Fitting an antibody to an ArnR1-like winged helix-turn-helix domain

This site asks a binder to satisfy two kinds of chemistry at once. Arginines and glutamates, which are costly to bury without partners, lie beside aliphatic and aromatic groups on a surface of helices and loops. The target is an ArnR1-like winged helix-turn-helix domain-containing protein from Nitrososphaera, and the binder is an antibody Fv. Every structure and binding effect here is a model's plausible guess, and none is measured.

Target sequence: MQKMTAGRRKSKRNKLEIYATILEVIRLGTDRITRISYGVGVPLDRLNVMASDLCSFGLARKMADDEGTRYSITPRGSEFLDTYWKMKGFLEIMGDGEY

Starting antibody: VH: QVQLQESGPGLVKPSQTLSLTCTVSGYSITSGYDWNWIRQHPGKGLEWIGYIDSDGSIDYNPSLKSRVTISRDTSKNQFSLKLSSVTAADTAVYYCAREDREESYWGQGTLVTVSS VL: DVVMTQSPLSLPVTLGQPASISCRSSQSLSLTFGNNFLEWFQQRPGQSPRLLIYGASNRASGVPDRFSGSGSGTDFTLKISRVEAEDVGVYYCYQGLFYSLTFGQGTKLEIK

A model of the two together, with the target as the first chain:
């Protein structure tokens, strides 16, 4: 059972923000899973799960060759990312809780 | 107690292949992170050569890609660098390093001189 | 490739005085929400590089509080509030966000 508790030392990032950050990093050209994990600041095992989610949602794509695997953003993924940025801007104006 | 140590010949003749091995202790090279080769020229500072990650995926510096091969031997917890067709411009101290977001672990470095 | 440009390349400093090193990247190293992907390394004479600052402004473990980093986007600064003799060495800015991973040219700090 995964649970976030109020008052923990580190700030909680909501799952949508982590997905958006993964897509932003990939769209910028950082497409190896360990580099994405570095850029997003999420442990590799959790990032593997979330990257797989993004692929199943059609927001990202996993590709492989003889030098390894890479991720790319899809057109729907770019649309999701742009929509998230717009929504978050409104939420910050409203002073909502953490994401 | 993560430790990285470079090994290999310190002198290589022009046109030959430079070959180095990094032995890692205290952490498995398949468990996470990028395992990097970085070199330092006396006059040019630090230059990233490439990495092999914990999944075995590889990226190289585009300026070196045609001459560089990085590989690993997971049973010995080692990763290796081969740089072909060397010239005097490849004389440098060569480091292996594990890149962490909030910490870094580097070998002591090994000088490789390319000279006839 | 992202080009990392440091200034000055040579920095003579009197003991106890402040020092400041600038790094400029050819692309923004800031993600839309929060993160700045700029690191500073210190290399003392005869030693391997050591991480000083990550995320532009966070001190790595064991780094004295006289070291501080700041900046965002393409412009970043490393400051030493009071230079000590042990601070002699070469300082590099670094970005590991974009392919290819790149360092600045280095700034050699010396006591004059």

Numbering runs sequentially along each chain, rather than by an antibody scheme. Antibody residues are marked heavy-chain or light-chain, and each round is built on and compared with the running best, initially the starting antibody.

Round 1. Heavy-chain Y51W with D59W is worth a look, because it is predicted to impair binding severely. Both mutations lie in CDR-H2. Heavy-chain W51 still rests against target R35, but W59 merely packs on target R32, where aspartate formed salt bridges to R32 and R70. Neighboring hydrogen bonds to target T34 and T69 also disappear, suggesting that two indoles crowd this polar patch. The pair is dropped.

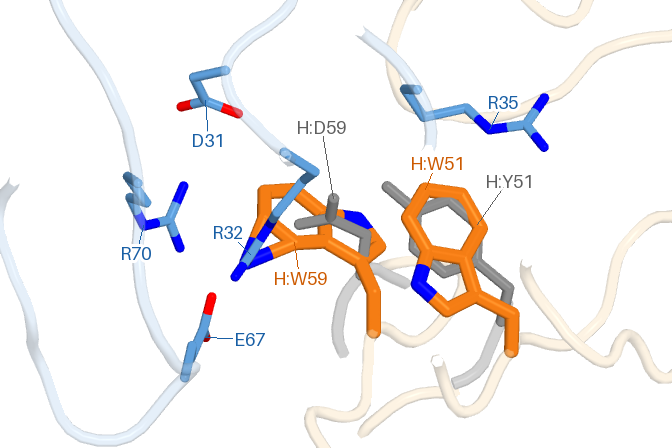
Heavy-chain D59W and Y51W near target R32, R35 and R70, with old side chains gray, new ones orange and target residues blue. Throughout, dashed lines are the polar contacts of just the one model drawn; the text follows the consensus of the predictions, so the two can differ.

Round 2. Heavy-chain I58T with light-chain L101I likely leaves complex formation unaffected, by the prediction. Heavy-chain position 58 bonds to target R32 and E67 through its backbone, which threonine does equally well. In CDR-L3, isoleucine only grazes target R35, where leucine packed. Neither is kept.

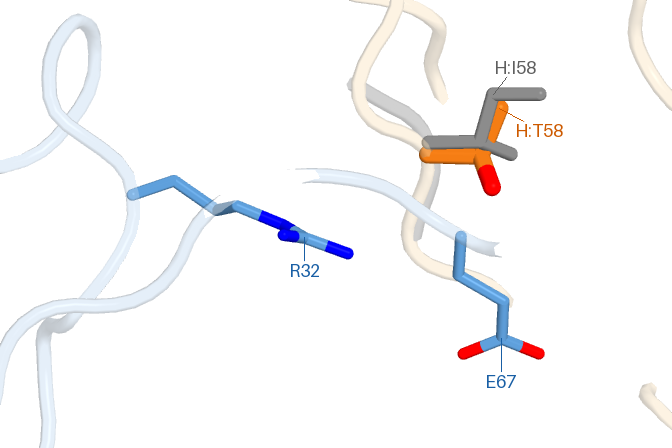
Heavy-chain I58T beside target R32 and E67.

Round 3. The way I see it, heavy-chain D34E with light-chain L31F is a large predicted loss for binding. In CDR-H1, glutamate keeps the hydrogen bond to target T34 and salt bridge to R35 and adds packing, but heavy-chain Y51 loses R35. In CDR-L1, phenylalanine shifts from target E24 and V25 to V25 and L28. Either larger side chain may fit poorly, and both are discarded.

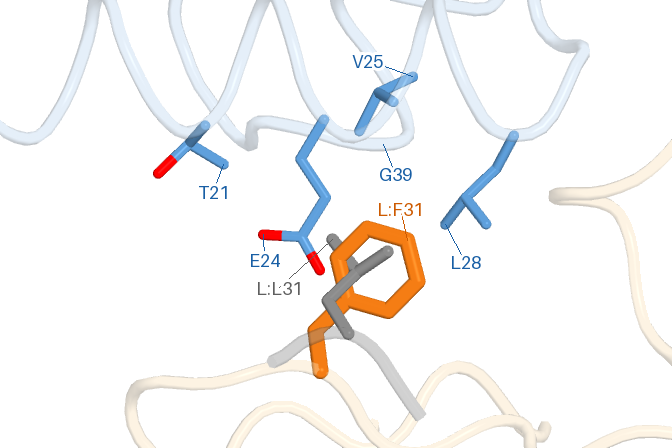
Light-chain L31F among target E24, V25 and L28.

Round 4. For heavy-chain R101K with light-chain G96A, affinity is estimated to be far lower than that of the running best. The CDR-H3 arginine lay against target Y38 and G41, while the CDR-L3 glycine's backbone bonded to target R35. The variant has no reliable modelled placement, so contacts cannot explain the result. It is set aside.

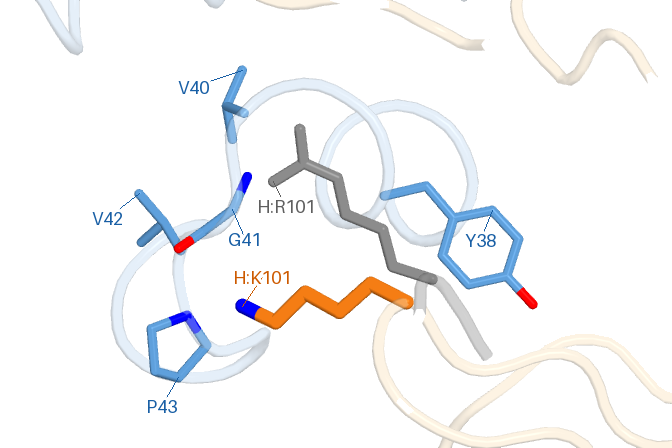
Heavy-chain R101K near target Y38 and G41.

Round 5. Heavy-chain I58T with light-chain T32R merits a look, because it sharply impairs predicted binding. The CDR-L1 threonine held target E24 through both backbone and side chain; arginine loses both bonds and retains only packing on target W85. Heavy-chain bonds to target E67 and T34 also go. Since I58T was tolerated earlier, arginine is the likelier cause. Neither stays.

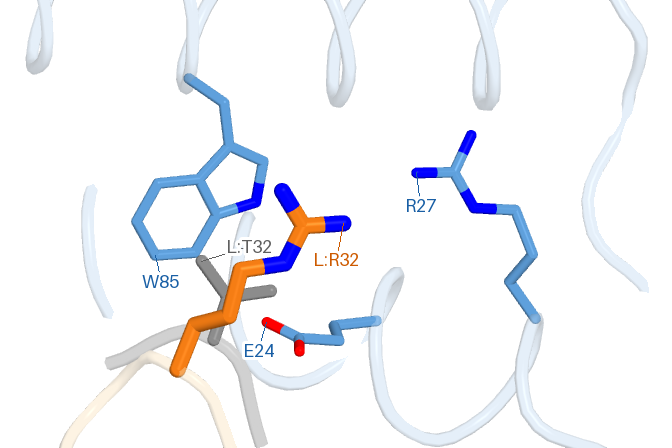
Light-chain T32R beside target E24, R27 and W85.

Round 6. Light-chain F33L with L101R likely disfavors complex formation in the model. The CDR-L1 phenylalanine touched target Y84, W85 and K88, whereas leucine reaches only K88. The new arginine puts positive charge beside target R35, a plausible source of repulsion. The starting antibody remains the running best.

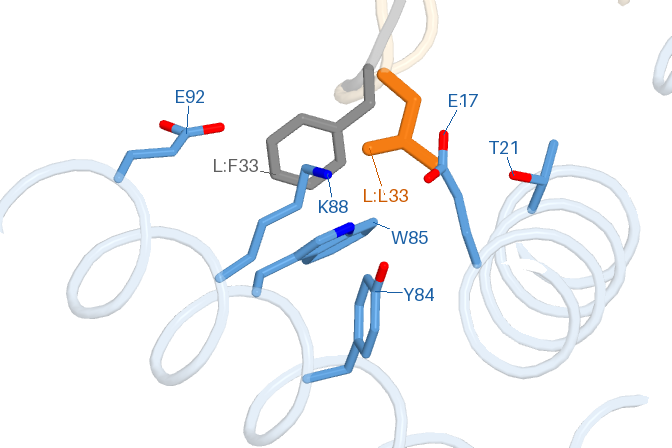
Light-chain F33L near target Y84, W85 and K88.

Round 7. As I read it, heavy-chain D34Q with light-chain F37V is a predicted gain for binding. Glutamine gives up the salt bridge to target R35 but keeps the T34 hydrogen bond and packs on both residues. In CDR-L1, valine touches target Y38 as well as the G39 that phenylalanine reached. Light-chain L97 also meets target V25, so the smaller residue may allow closer seating. Both mutations carry forward.

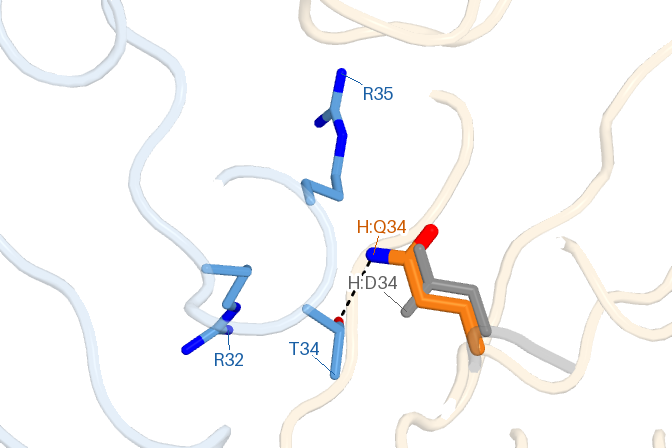
Heavy-chain D34Q beside target T34 and R35.

Round 8. The heavy-chain Q34A, light-chain F33N variant's affinity is estimated to exceed that of the running best. Alanine loses the hydrogen bond and scarcely reaches target T34 or R35. Asparagine keeps contact with target E17 and W85 but releases Y84 and K88, and heavy-chain K65 loses its salt bridge to target E67. These losses do not explain the gain, though reduced crowding might. This variant becomes the running best.

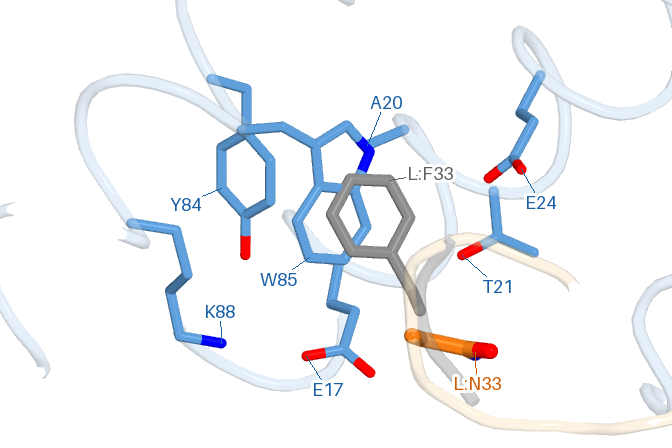
Light-chain F33N among target E17, Y84, W85 and K88.

Round 9. Light-chain L97Y with L101R deserves a look, because it is predicted to weaken binding greatly. Leucine packed on target V25; tyrosine instead spreads across T30, R35, Y38 and G39. Arginine again brings like charge to target R35. CDR-L1 loses packing on target E24, V25 and W85, suggesting that the new contacts come at the price of displacing the light chain. Both are dropped.

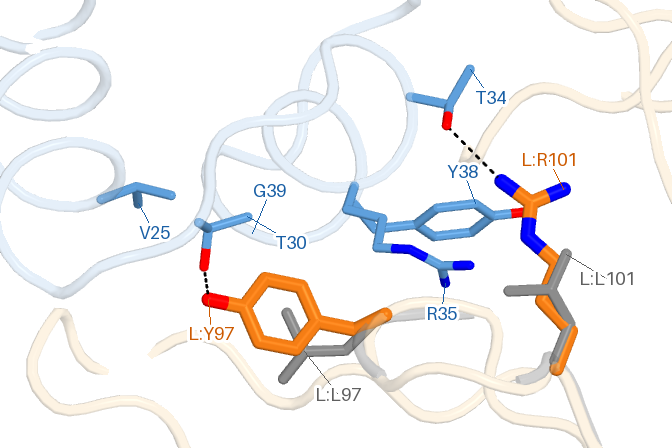
Light-chain L97Y and L101R near target V25, T30, R35 and Y38, with the earlier binder superimposed on the new pose.

Round 10. Heavy-chain D53L with light-chain G96S likely disfavors the modelled complex. In CDR-H2, leucine packs on target R32 and T34 but cannot replace aspartate's hydrogen bond to T34. Serine bonds to target R35 through its side chain, where glycine used its backbone, and light-chain L101 loses its packing there. Either disturbance could be responsible, and neither mutation is kept.

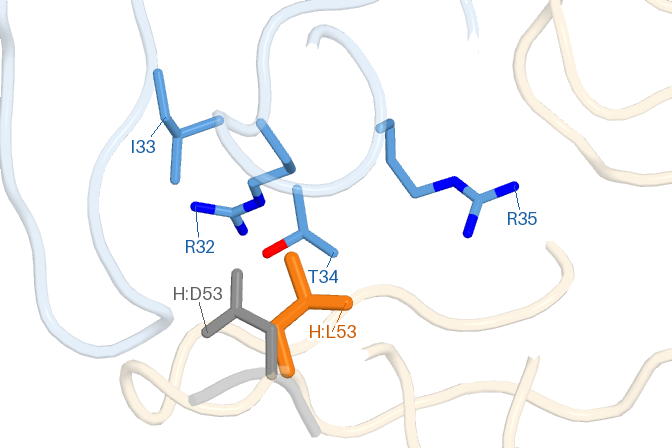
Heavy-chain D53L beside target R32 and T34.

Round 11. The way I see it, heavy-chain S57E with I58V is a non-event for predicted binding. Where serine packed on target R32 and bonded to the T69 backbone, glutamate forms a salt bridge to R32 and adds another T69 bond. However, heavy-chain position 58 loses its backbone bond to target E67, and heavy-chain D59 loses target R70. The exchanges may cancel, and the running best stands.

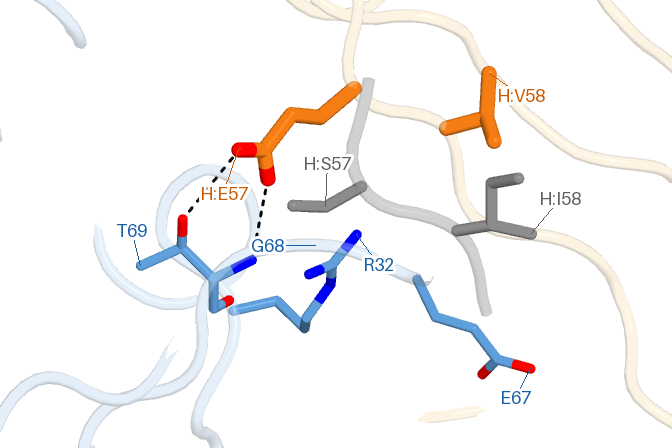
Heavy-chain S57E and I58V near target R32, E67 and T69.

Round 12. With light-chain S30T and T32K, affinity is estimated to be higher than that of the running best. Neither serine nor threonine at light-chain position 30 makes a lasting target contact. Lysine replaces the side-chain hydrogen bond to target E24 with packing and stays against W85. Unlike arginine earlier, it preserves the backbone bond to E24. Its charge may suit this acidic neighbor, although no salt bridge appears. Both mutations are retained.

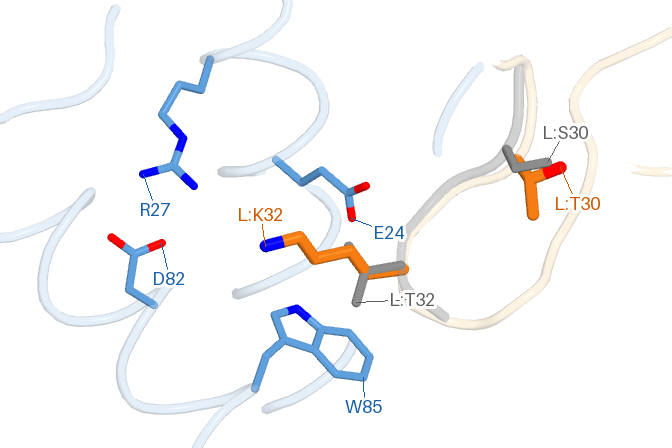
Light-chain T32K and S30T near target E24 and W85.

Round 13. Heavy-chain A34S with R101Y is worth a look, because it doesn't move predicted binding. Serine adds hydrogen bonds to target T34 and R35, which alanine hardly reached. Tyrosine trades arginine's bonds to the target Y38 and G39 backbone for wider packing on Y38, G41, V42 and P43. With no net benefit, neither stays.

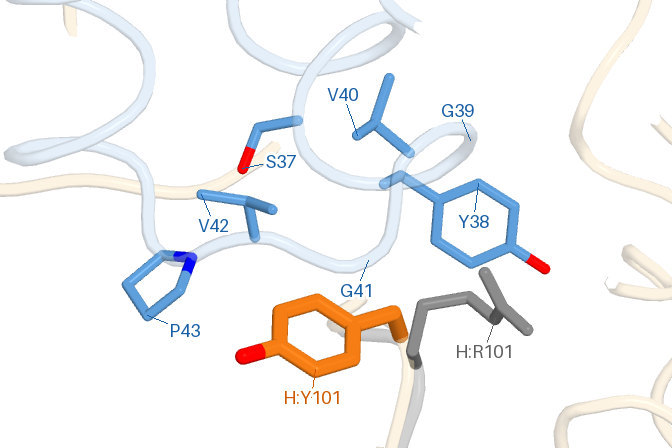
Heavy-chain R101Y alongside target Y38 through P43.

Round 14. Heavy-chain A34G with Y60Q likely leaves formation of the modelled complex unaffected. Glycine, like alanine, only brushes target T34, and glutamine in CDR-H2 is as marginal to target E67 as tyrosine was. Little contact seems to be at stake, and the running best is unchanged.

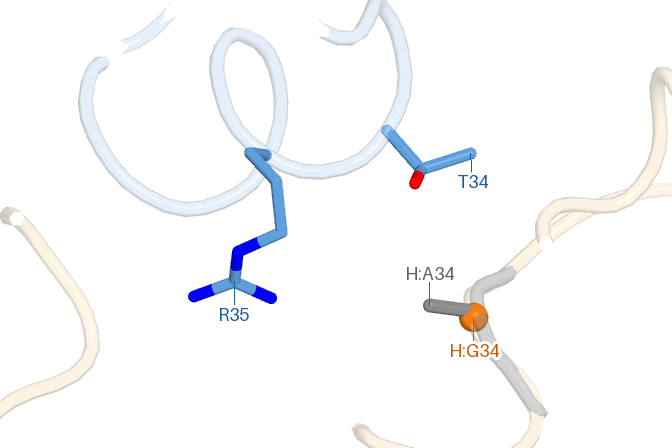
Heavy-chain A34G near target T34 and R35.

Round 15. To my eye, heavy-chain I58T with light-chain L31F is a predicted loss for binding. Threonine keeps both backbone bonds. Phenylalanine adds target T21, L28 and G39 to leucine's E24 and V25, but light-chain N33 loses target W85 and heavy-chain R101 loses its bond to target Y38. As in round 3, the ring may be too bulky for this helix face. The pair is dropped.

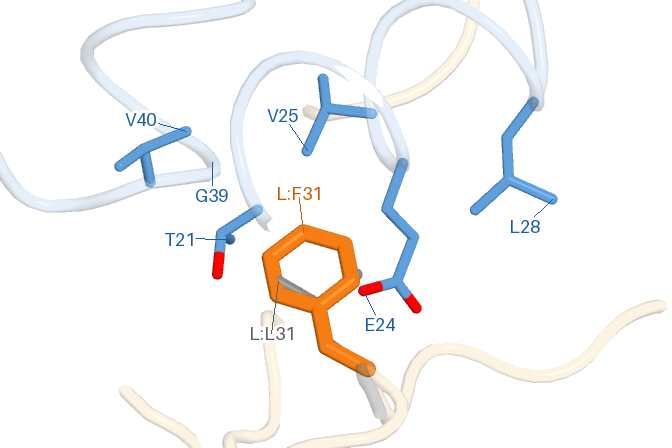
Light-chain L31F among target T21, E24, V25, L28 and G39.

Round 16. The heavy-chain I58T, E99I variant's affinity is estimated to be close to that of the running best. Threonine again preserves its backbone bonds. In CDR-H3, isoleucine gives up glutamate's salt bridge to target R35 and hydrogen bond to Y38, hardly touching either. Perhaps those bonds only just repay the cost of stripping water from a carboxylate. Neither mutation carries forward.

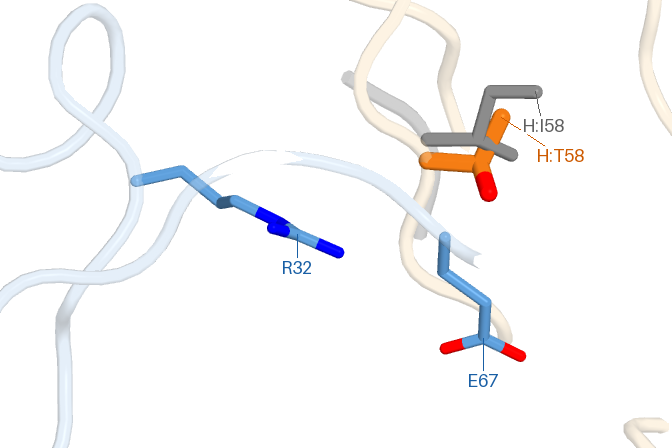
Heavy-chain I58T with target R32 and E67.

Round 17. Heavy-chain D100W with light-chain F98L merits a look, because it leaves predicted binding about where it was. Aspartate in CDR-H3 only skimmed target Y38; tryptophan bonds to S37 and packs on S37, Y38, G41 and V42. In CDR-L3, leucine maintains phenylalanine's contact with target L28, while light-chain V37 loses target G39. The extra surface brings no evident benefit, and neither is kept.

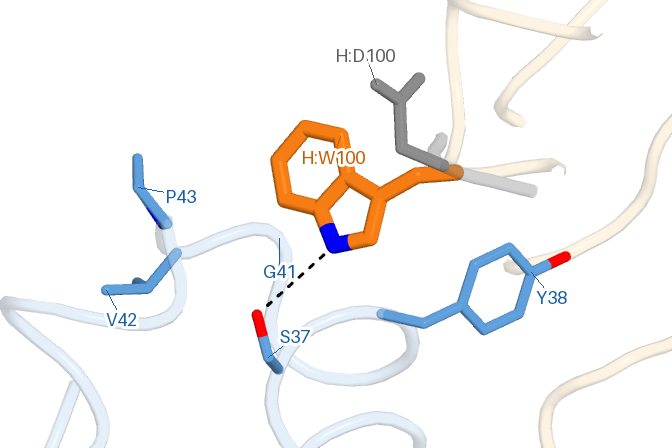
Heavy-chain D100W near target S37, Y38, G41 and V42.

Round 18. Light-chain K32R with N33F likely disfavors complex formation, by the model's estimate. Arginine still packs on target E24 and W85, but again lacks the backbone bond to E24 and now approaches the like-charged target R27. Phenylalanine leaves asparagine's partners, target E17 and W85, for T21. CDR-H3 also loses contacts with target Y38, suggesting a wider shift. Both are discarded.

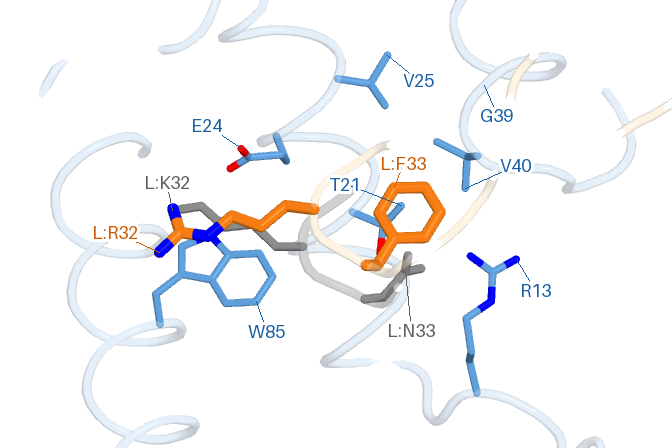
Light-chain N33F and K32R near target T21, E24 and W85.

The best design overall comes from round 12. It carries heavy-chain D34A and light-chain S30T, T32K, F33N and F37V, has a confidently modelled interface, and is predicted to bind far better than the starting antibody. Because mutations arrive in pairs, their individual contributions remain uncertain.

Final antibody: VH: QVQLQESGPGLVKPSQTLSLTCTVSGYSITSGYAWNWIRQHPGKGLEWIGYIDSDGSIDYNPSLKSRVTISRDTSKNQFSLKLSSVTAADTAVYYCAREDREESYWGQGTLVTVSS VL: DVVMTQSPLSLPVTLGQPASISCRSSQSLTLKNGNNVLEWFQQRPGQSPRLLIYGASNRASGVPDRFSGSGSGTDFTLKISRVEAEDVGVYYCYQGLFYSLTFGQGTKLEIK

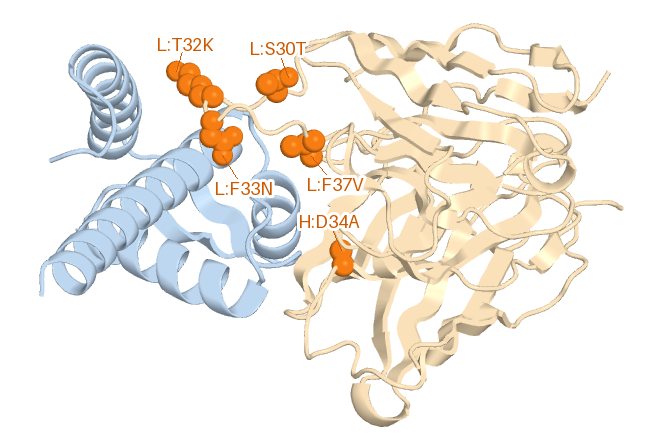
The whole final complex, with the target pale blue, the binder pale orange and side chains that differ from the start as orange spheres.

Around target R32, T34 and R70, the predictions favor a polar CDR-H2, with heavy-chain D53 and D59 as acidic partners, Y51 for packing and the backbone of position 58 for hydrogen bonds. Beside target R35, they favor a small, neutral residue at heavy-chain 34, glycine at light-chain 96 and an aliphatic residue at light-chain 101. Heavy-chain E99 and R101 engage target Y38, although variants with isoleucine and tyrosine there, respectively, fare similarly.

Along the target helix bearing E24 and V25, and toward W85 and G39, the predictions favor leucines at light-chain 31 and 97, lysine at 32 with its backbone bond intact, and compact N33 and V37. They argue against arginine at light-chain 32 or 101, aromatic rings at light-chain 31 or 97, and paired tryptophans in CDR-H2. Throughout, a fit that preserves neighboring contacts appears to matter more than adding new ones.